Biochemist: The target is a GIY-YIG domain-containing protein from Bacteria candidate phyla: MYYVYILFSKKDGNLYIGYTNDLKRRLREHKSGQSIATRNRLPLLLIHYESYLKWSDAKRREKFLKGGKGRAEFKIQLQDILRELGYKHL

The starting antibody Fv, numbered sequentially along each chain, is: VH: EVQLVQSGAEVKKPGSSVKVSCKASGGSFRHNFISWVRQAPGQGLEWMGGIIVIVDLTNYAQKFQGRVTITADESTSTAYMELSSLRSEDTAVYYCARSVKKGFFWYVDSWGQGTLVTVSS VL: NFMLTQPHSVSESPGKTVTISCTRSSGSIGVNNIYWYQQRPGSAPTTVIYRNFNLFSGVPDRFSGSIDSSSNSASLTISGLKTEDEADYYCQSSIFPFYKWVFGGGTKLTVL

A model of the two together, with the target as the first chain:
Amino acid sequence: MYYVYILFSKKDGNLYIGYTNDLKRRLREHKSGQSIATRNRLPLLLIHYESYLKWSDAKRREKFLKGGKGRAEFKIQLQDILRELGYKHL
Amino acid sequence: EVQLVQSGAEVKKPGSSVKVSCKASGGSFRHNFISWVRQAPGQGLEWMGGIIVIVDLTNYAQKFQGRVTITADESTSTAYMELSSLRSEDTAVYYCARSVKKGFFWYVDSWGQGTLVTVSS
Amino acid sequence: NFMLTQPHSVSESPGKTVTISCTRSSGSIGVNNIYWYQQRPGSAPTTVIYRNFNLFSGVPDRFSGSIDSSSNSASLTISGLKTEDEADYYCQSSIFPFYKWVFGGGTKLTVL
Repeated sequence: MYYVYILFSKKDGNLYIGYTNDLKRRLREHKSGQSIATRNRLPLLLIHYESYLKWSDAKRREKFLKGGKGRAEFKIQLQDILRELGYKHL
Repeated sequence: EVQLVQSGAEVKKPGSSVKVSCKASGGSFRHNFISWVRQAPGQGLEWMGGIIVIVDLTNYAQKFQGRVTITADESTSTAYMELSSLRSEDTAVYYCARSVKKGFFWYVDSWGQGTLVTVSS
Repeated sequence: NFMLTQPHSVSESPGKTVTISCTRSSGSIGVNNIYWYQQRPGSAPTTVIYRNFNLFSGVPDRFSGSIDSSSNSASLTISGLKTEDEADYYCQSSIFPFYKWVFGGGTKLTVL
């Protein structure tokens, strides 16, 4: 099982989109400052995740969400939680 | 069809603890958010806390912080709520509620049948 | 930190329409999603409305949800009242997907 996930940074008000085969371990790494990409952006909140049986489907989804069309999608679909959190790019 | 089946009624003495179970059948337990909600006789619903099963992330209402522990066991598809230092005011029906994710959104799709916990000397 | 206030009871005749209010004490009602639950005597709650407006599966379309920014409230409206609608109704708000739930005090609906 493979996961694509979205974190919100309380520090900078922006998102992080990641991919993993072990969501629990990866979130612990983020929160403990073990991830170079996010250690200066703590605290981080999990706002969304998706699961896929195939690695290639998950990787394709992560790439899509990082692009312009994917960003437009999650701004619409996650607008309620992003508004609640004060996401600055709405 | 999804069912949440809770453990049976319990009678407890003040100062003891109770552990209520909530077994999920159907669906994918690891992708659930399990909330615990209680209702004292003649009173409204009161949220106690919940757990995001896949990441073992718990959150507790401030009123119960330090007295409540919520856990989940994926191997048995069972969530647990343990309430310690019981008092007569803790006499209530305790419900588990399952929230499922659909697309980008979560909602409660089922409730357990409730577990009566009576605290009396 | 906010409270949700509901009327203690409402009543109306069969075939009529009733509206149950859910007023938020601080912050905007529109910041967090509102959910509605029905609880019949002796039974567990069941979901009626999720995300402000959406009917849960199997709920008749005579039930509807709404948000009113000017009164800072959500409402559950039940048209064509039936005796089977007699129950307690709770609104609930969720702060940040799963971190905190807040329930309204509940409303007893009597169908006379």

Structural biologist: Every binding outcome here is a prediction, drawn from complexes that are themselves modeled rather than measured.

Biochemist: What's the binding verdict on VL F96->I?

Structural biologist: Indifferent: no real change is predicted. In CDR-L3, the phenylalanine lies against target L45, I47, I81 and L85, and its backbone hydrogen-bonds to target E84. Isoleucine keeps only I81 and L85, which may be enough hydrophobic contact to compensate. The parent sequence, our running best, stays unchanged.

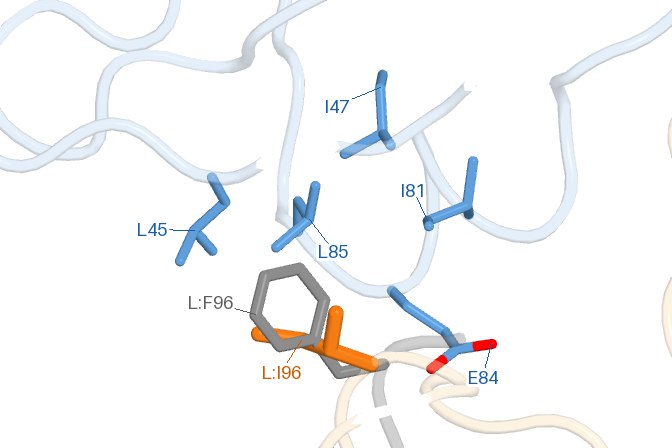
VL F96->I, with the old side chain gray, the new one orange, and target L45, I47, I81, E84 and L85 blue. Here and below, any dashes link polar atoms that lie close in one sampled model; the description keeps to bonds found in a majority of the models.

Biochemist: Does VH I52->L make this binder stickier to the target?

Structural biologist: Yes, stickier in the model. This CDR-H2 isoleucine has no consistent target contact, while leucine just grazes target L46. Moving the branch farther from the backbone may improve the fit, though so light a touch hardly explains the gain. The swap joins the parent sequence.

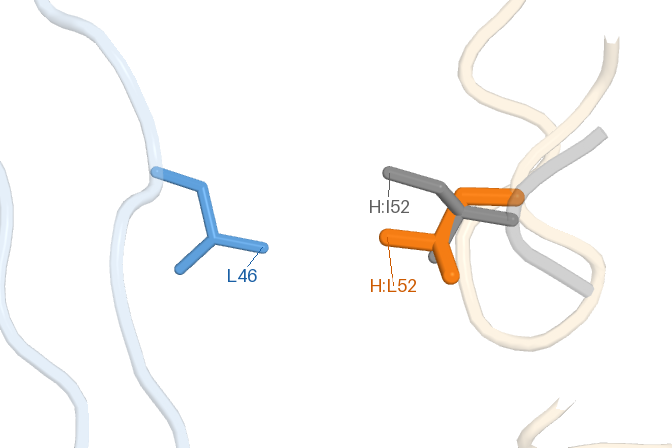
VH I52->L beside target L46.

Biochemist: Is VH G103->L something I'd regret ordering, binding-wise?

Structural biologist: Not really; predicted binding is about the same. Glycine at this CDR-H3 position only brushes target H48, and so does leucine. The added side chain seems tolerated but finds nothing to grip, so glycine stays.

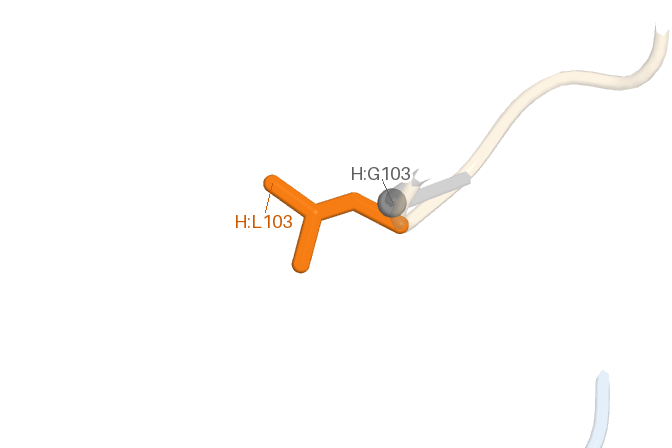
VH G103->L, with no target residue near enough to draw.

Biochemist: What's your best estimate: does VH F104->N strengthen, weaken or preserve binding?

Structural biologist: It weakens it, by this prediction. The CDR-H3 phenylalanine rests on target H48, Q77 and L78. Asparagine holds only Q77, adding a hydrogen bond to its backbone. Elsewhere, VH K101 loses its bond to the target Y49 backbone, and VL V31 leaves target E84. A small polar group apparently cannot replace the ring's broad surface, and F104 remains.

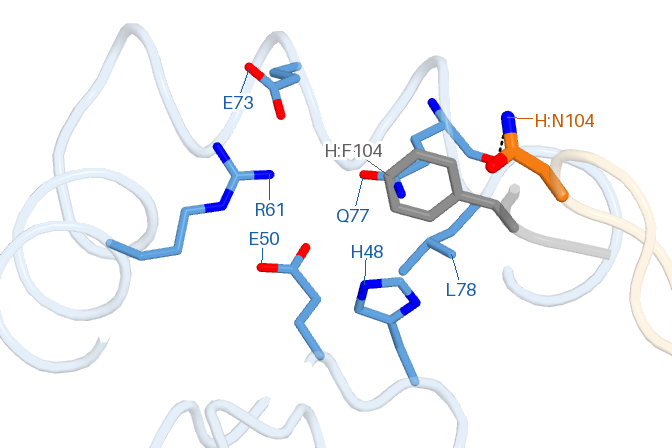
VH F104->N among target residues including H48, Q77 and L78.

Biochemist: What's the verdict on VL I95->V?

Structural biologist: Indifferent, with little change in computed binding. Either residue in this CDR-L3 spot merely skims target E84, so the extra carbon probably does little. VL Y99 loses its packing against target L45, without an evident net cost. We keep isoleucine.

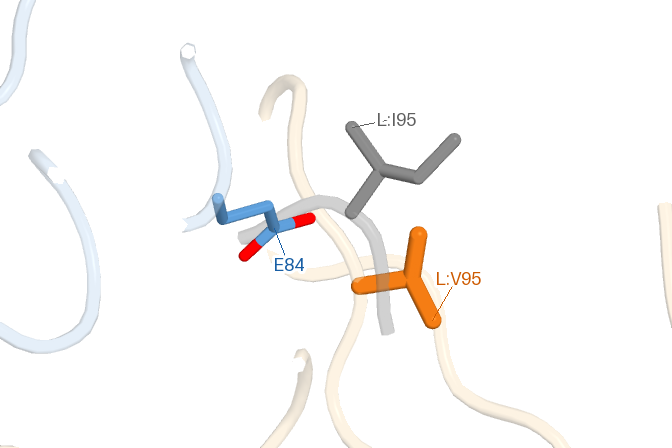
VL I95->V next to target E84.

Biochemist: Does VH V55->W make it stickier?

Structural biologist: No, it's predicted to be less sticky. The CDR-H2 valine sits against L23, K24 and L27 on a target helix. Tryptophan keeps L23 and L27 and reaches target L46 and Y49, but gives up K24. It touches more, yet its bulk may fit the helix less comfortably. Valine stays.

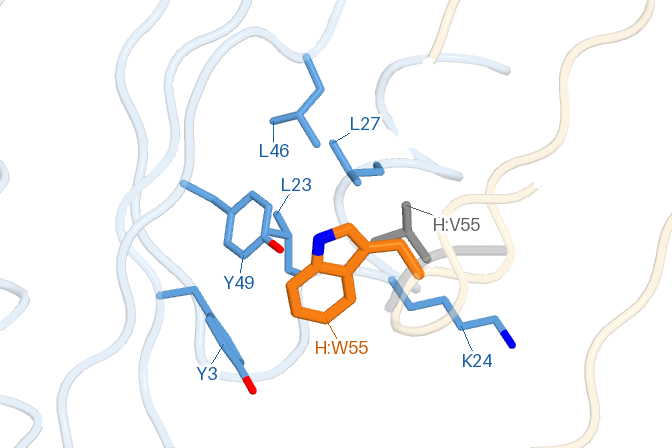
VH V55->W with target Y3, L23, K24, L27, L46 and Y49.

Biochemist: Would I regret ordering VH V55->P?

Structural biologist: Probably; predicted binding gets far worse. Where valine has its place on that helix, the proline variant cannot be positioned reliably, so I can't describe its contacts. Proline restricts the backbone and lacks an amide hydrogen, which could distort the loop. The swap is dropped.

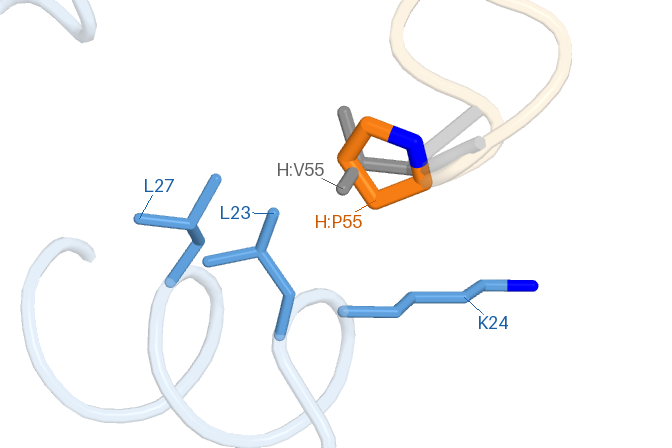
VH V55->P, with the variant overlaid on the parent's pose beside target L23, K24 and L27.

Biochemist: With VH L52 now in the parent sequence, does VL F96->I strengthen, weaken or preserve binding?

Structural biologist: It strengthens it greatly, by this prediction. Here phenylalanine contacts target I47 and I81 and bonds through its backbone to target E84, whereas isoleucine only grazes I81. The gains lie elsewhere: VH L52 and VH W106 settle against target Y49, and VH F104 reaches target F74. Meanwhile VL V31 and VL N32 lose their contacts with target E84, and VL R51 loses its salt bridge to target D80.

The smaller residue may let the Fv shift toward better VH packing. Since the same swap is neutral in the first round, its benefit seems to depend on VH L52. Both are carried forward.

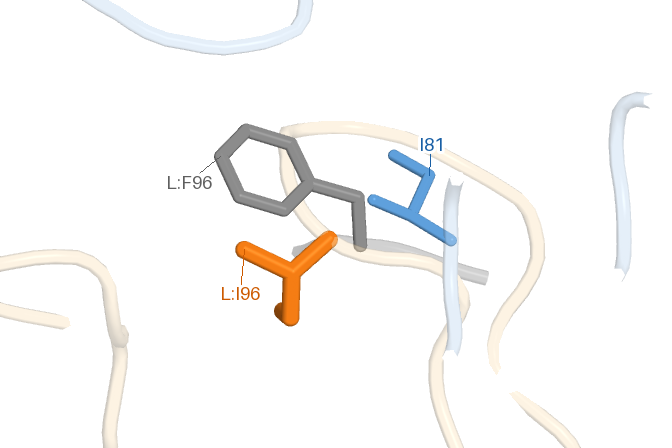
VL F96->I near target I81, with the previous binder overlaid on the new pose.

Biochemist: What's the binding verdict on VH D56->A?

Structural biologist: Unfavorable: weaker binding is expected. The CDR-H2 aspartate lies against target K24 and forms a salt bridge with it. Alanine is uncharged and scarcely reaches that lysine, and VH F104 also slips off target F74. Losing the charge pair is the likely cost, so aspartate stays.

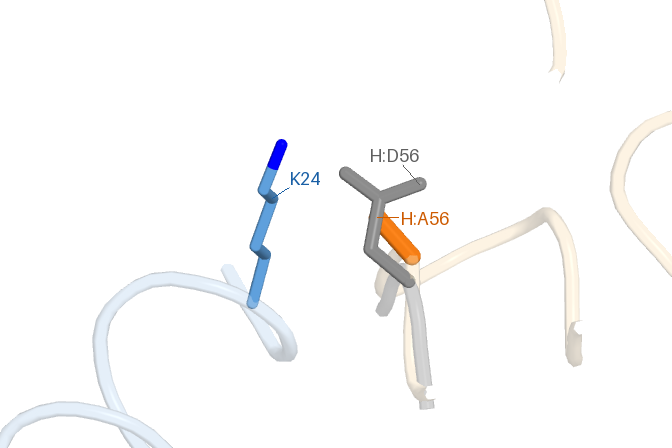
VH D56->A beside target K24.

Biochemist: Is the binder stickier with VL F98->M?

Structural biologist: No, far less sticky in the model. This CDR-L3 ring leans on L46 in a target strand, which methionine only brushes. VL V31 and N32 also trade their contacts around target Q79 and D80 for E84, while VL I96 picks up target I47. A flexible chain may brace the interface less well than a flat, rigid ring. We keep phenylalanine.

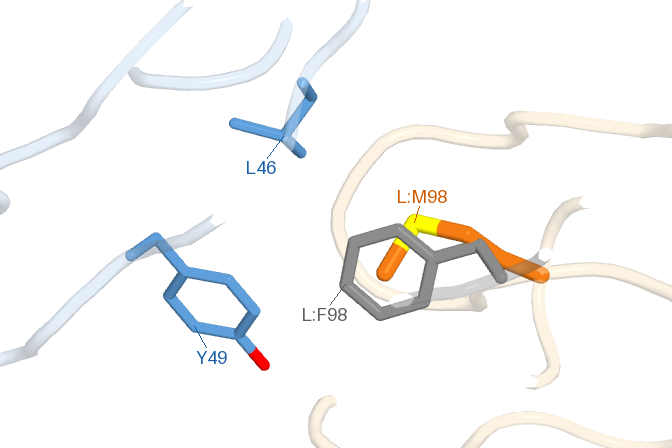
VL F98->M with target L46 and Y49.

Biochemist: Is VL Y99->L an order I'd regret?

Structural biologist: Probably; computed binding falls sharply. The CDR-L3 tyrosine rests against target L45. Leucine keeps that contact and adds target I81, and VL I96 gains target I47, so the contacts don't explain the drop. Something about tyrosine's ring or hydroxyl may matter, and it stays.

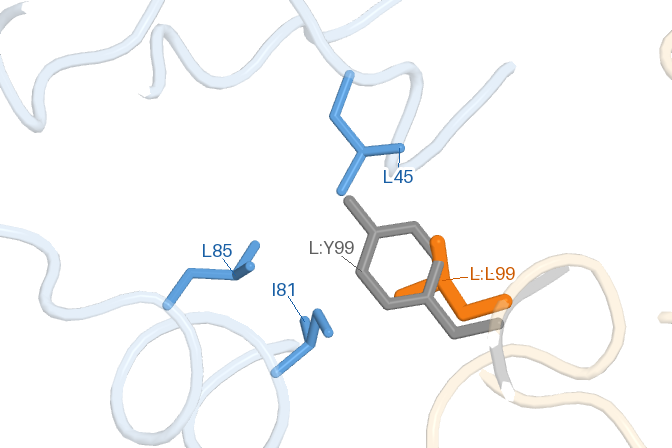
VL Y99->L with target L45, I81 and L85.

Biochemist: Would you expect VL V31->A to strengthen, weaken or preserve binding?

Structural biologist: To weaken it greatly, going by the model. In CDR-L1, valine contacts target Q79 while its backbone hydrogen-bonds to target D80. Alanine only skims target D80 and E84. VL R51 regains its salt bridge to target D80, but VL R24 loses one to target E84, and VH L52 and F104 come away from target Y49 and F74, respectively. Valine may help set the angle of the whole Fv, and it is retained.

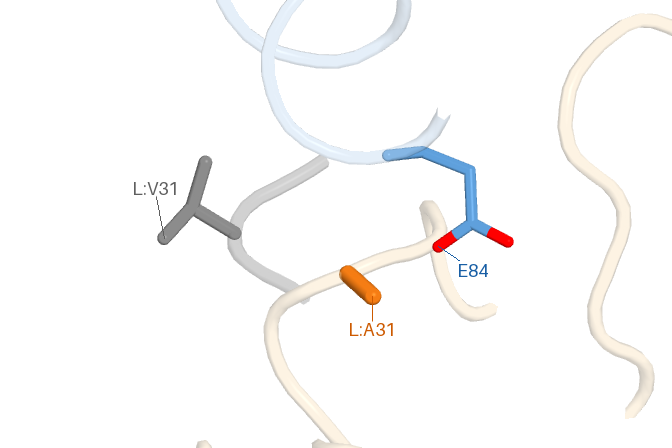
VL V31->A near target E84, with the parent overlaid on the variant's pose.

Biochemist: And the verdict on VH H31->F?

Structural biologist: Indifferent: predicted binding hardly moves. The CDR-H1 histidine hydrogen-bonds to target Y49. Phenylalanine cannot, and only lightly touches target Y3 and Y49, while VH I54 loses its contact with that Y49. The hydrogen bond appears dispensable, at least with another ring in place, but histidine stays.

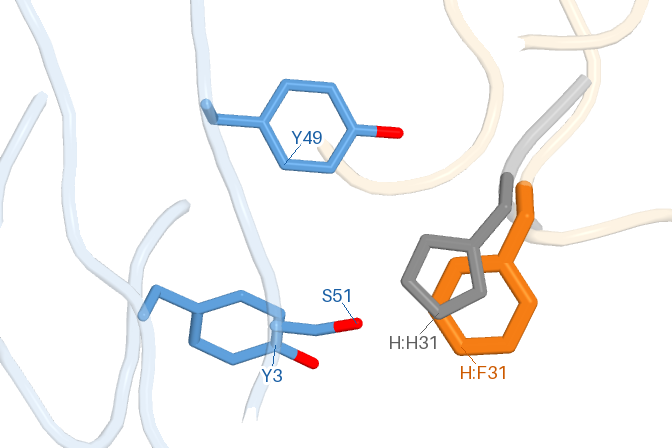
VH H31->F with target Y3, Y49 and S51.

Biochemist: Does VH V55->A make it any stickier?

Structural biologist: No, it's predicted to be much less sticky. Alanine hardly reaches target L23, K24 and L27, where valine fits closely. VH F104 also loses target F74, and VL V31 loses target Q79 and D80, although VL I96 gains target I47. Together with tryptophan and proline, this suggests the site needs a moderately sized hydrophobic residue on an unstrained backbone. Valine stays.

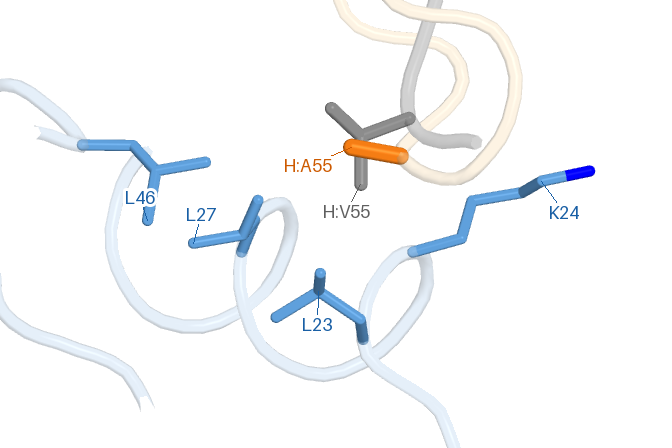
VH V55->A with target L23, K24, L27 and L46.

Biochemist: Would I regret ordering VH F104->Y?

Structural biologist: No, it improves predicted binding. Tyrosine preserves the ring's contacts with target H48, E73, F74, Q77 and L78, and adds hydrogen bonds to target R61 and E73. Its hydroxyl apparently finds charged partners without sacrificing any packing. This swap enters the parent sequence.

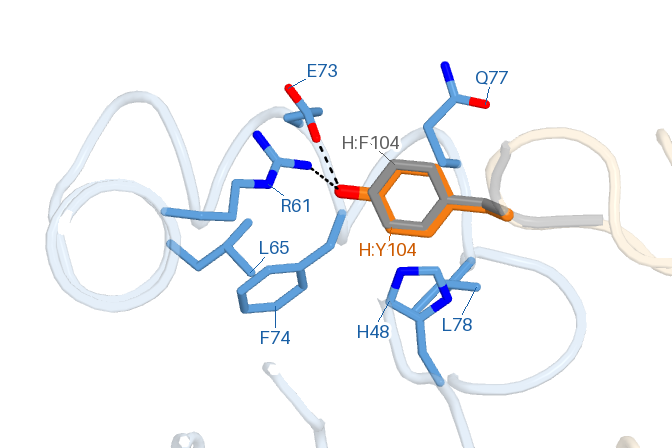
VH F104->Y among target H48, R61, L65, E73, F74, Q77 and L78.

Biochemist: By your estimate, does VL Y99->A strengthen, weaken or preserve binding?

Structural biologist: It weakens it, as modeled. In the current parent sequence, tyrosine lies against target L45 and also hydrogen-bonds to the target L46 backbone. Alanine makes no lasting contact, presumably being too short to reach that strand. We keep tyrosine.

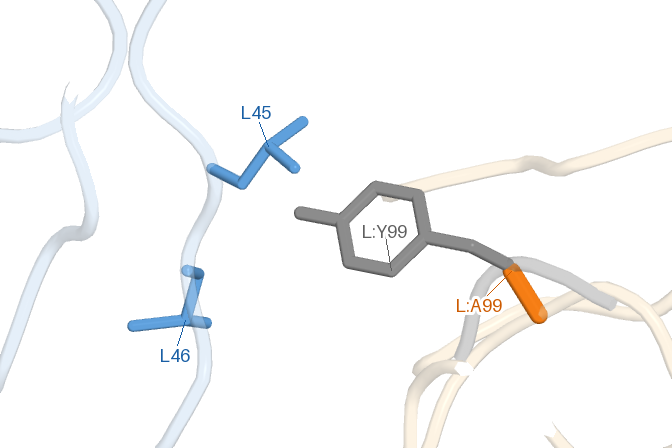
VL Y99->A beside target L45 and L46.

Biochemist: What's the binding verdict on VH Y104->L?

Structural biologist: Unfavorable: much weaker binding is predicted. Leucine retains target H48, Q77 and L78, but loses the packing with E73 and F74 and the hydrogen bonds to R61 and E73. VH F105 also leaves target Q77, and VL V31 leaves target Q79. Hydrophobicity alone seems insufficient without the ring's reach and polar tip, so tyrosine stays.

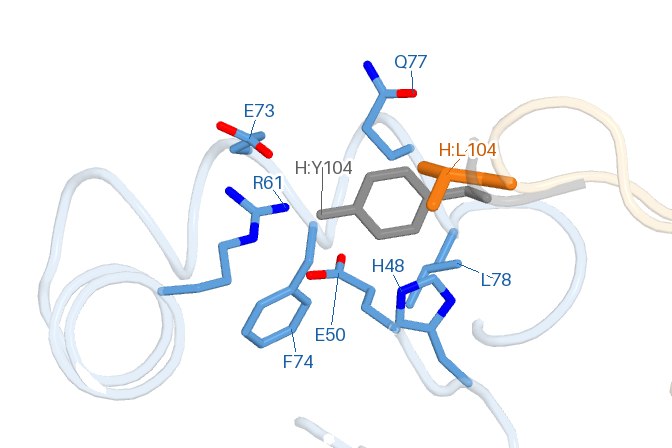
VH Y104->L among target residues including H48, R61, E73, F74, Q77 and L78.

Biochemist: Which design comes out best overall?

Structural biologist: The one combining VH I52->L, VL F96->I and VH F104->Y. Its interface is confidently modeled, and it is predicted to bind far better than the start: VH: EVQLVQSGAEVKKPGSSVKVSCKASGGSFRHNFISWVRQAPGQGLEWMGGILVIVDLTNYAQKFQGRVTITADESTSTAYMELSSLRSEDTAVYYCARSVKKGYFWYVDSWGQGTLVTVSS VL: NFMLTQPHSVSESPGKTVTISCTRSSGSIGVNNIYWYQQRPGSAPTTVIYRNFNLFSGVPDRFSGSIDSSSNSASLTISGLKTEDEADYYCQSSIIPFYKWVFGGGTKLTVL

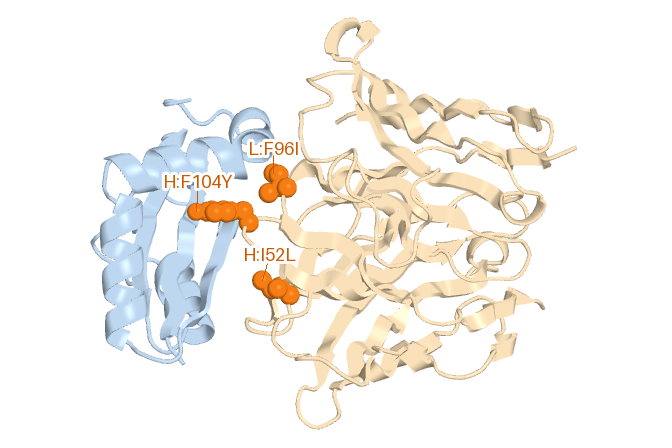
The whole final complex, with the target pale blue, the binder pale orange, and the side chains that differ from the start as orange spheres.

Biochemist: So what does this target want from a binder?

Structural biologist: On VH, the predictions favor an aromatic ring at 104, preferably tyrosine, which packs among target H48, F74, Q77 and L78 while bonding to R61 and E73. The target helix bearing L23, K24 and L27 suits a compact valine at VH 55 and a negative charge at VH 56. Leucine at VH 52 joins VH I54 and W106 around target Y49.

On VL, they favor phenylalanine at 98 and tyrosine at 99 against target L46 and L45, and valine at 31 beside target Q79 and D80. With VH L52 present, isoleucine is preferred at VL 96, where it meets target I81 and L85 in the final model.

The swaps tried at VH 31, VH 103 and VL 95 make little predicted difference. The models argue against removing the rings at VH 104, VL 98 or VL 99, trimming VH D56 or VL V31 to alanine, and putting a tiny residue, a bulky one or proline at VH 55.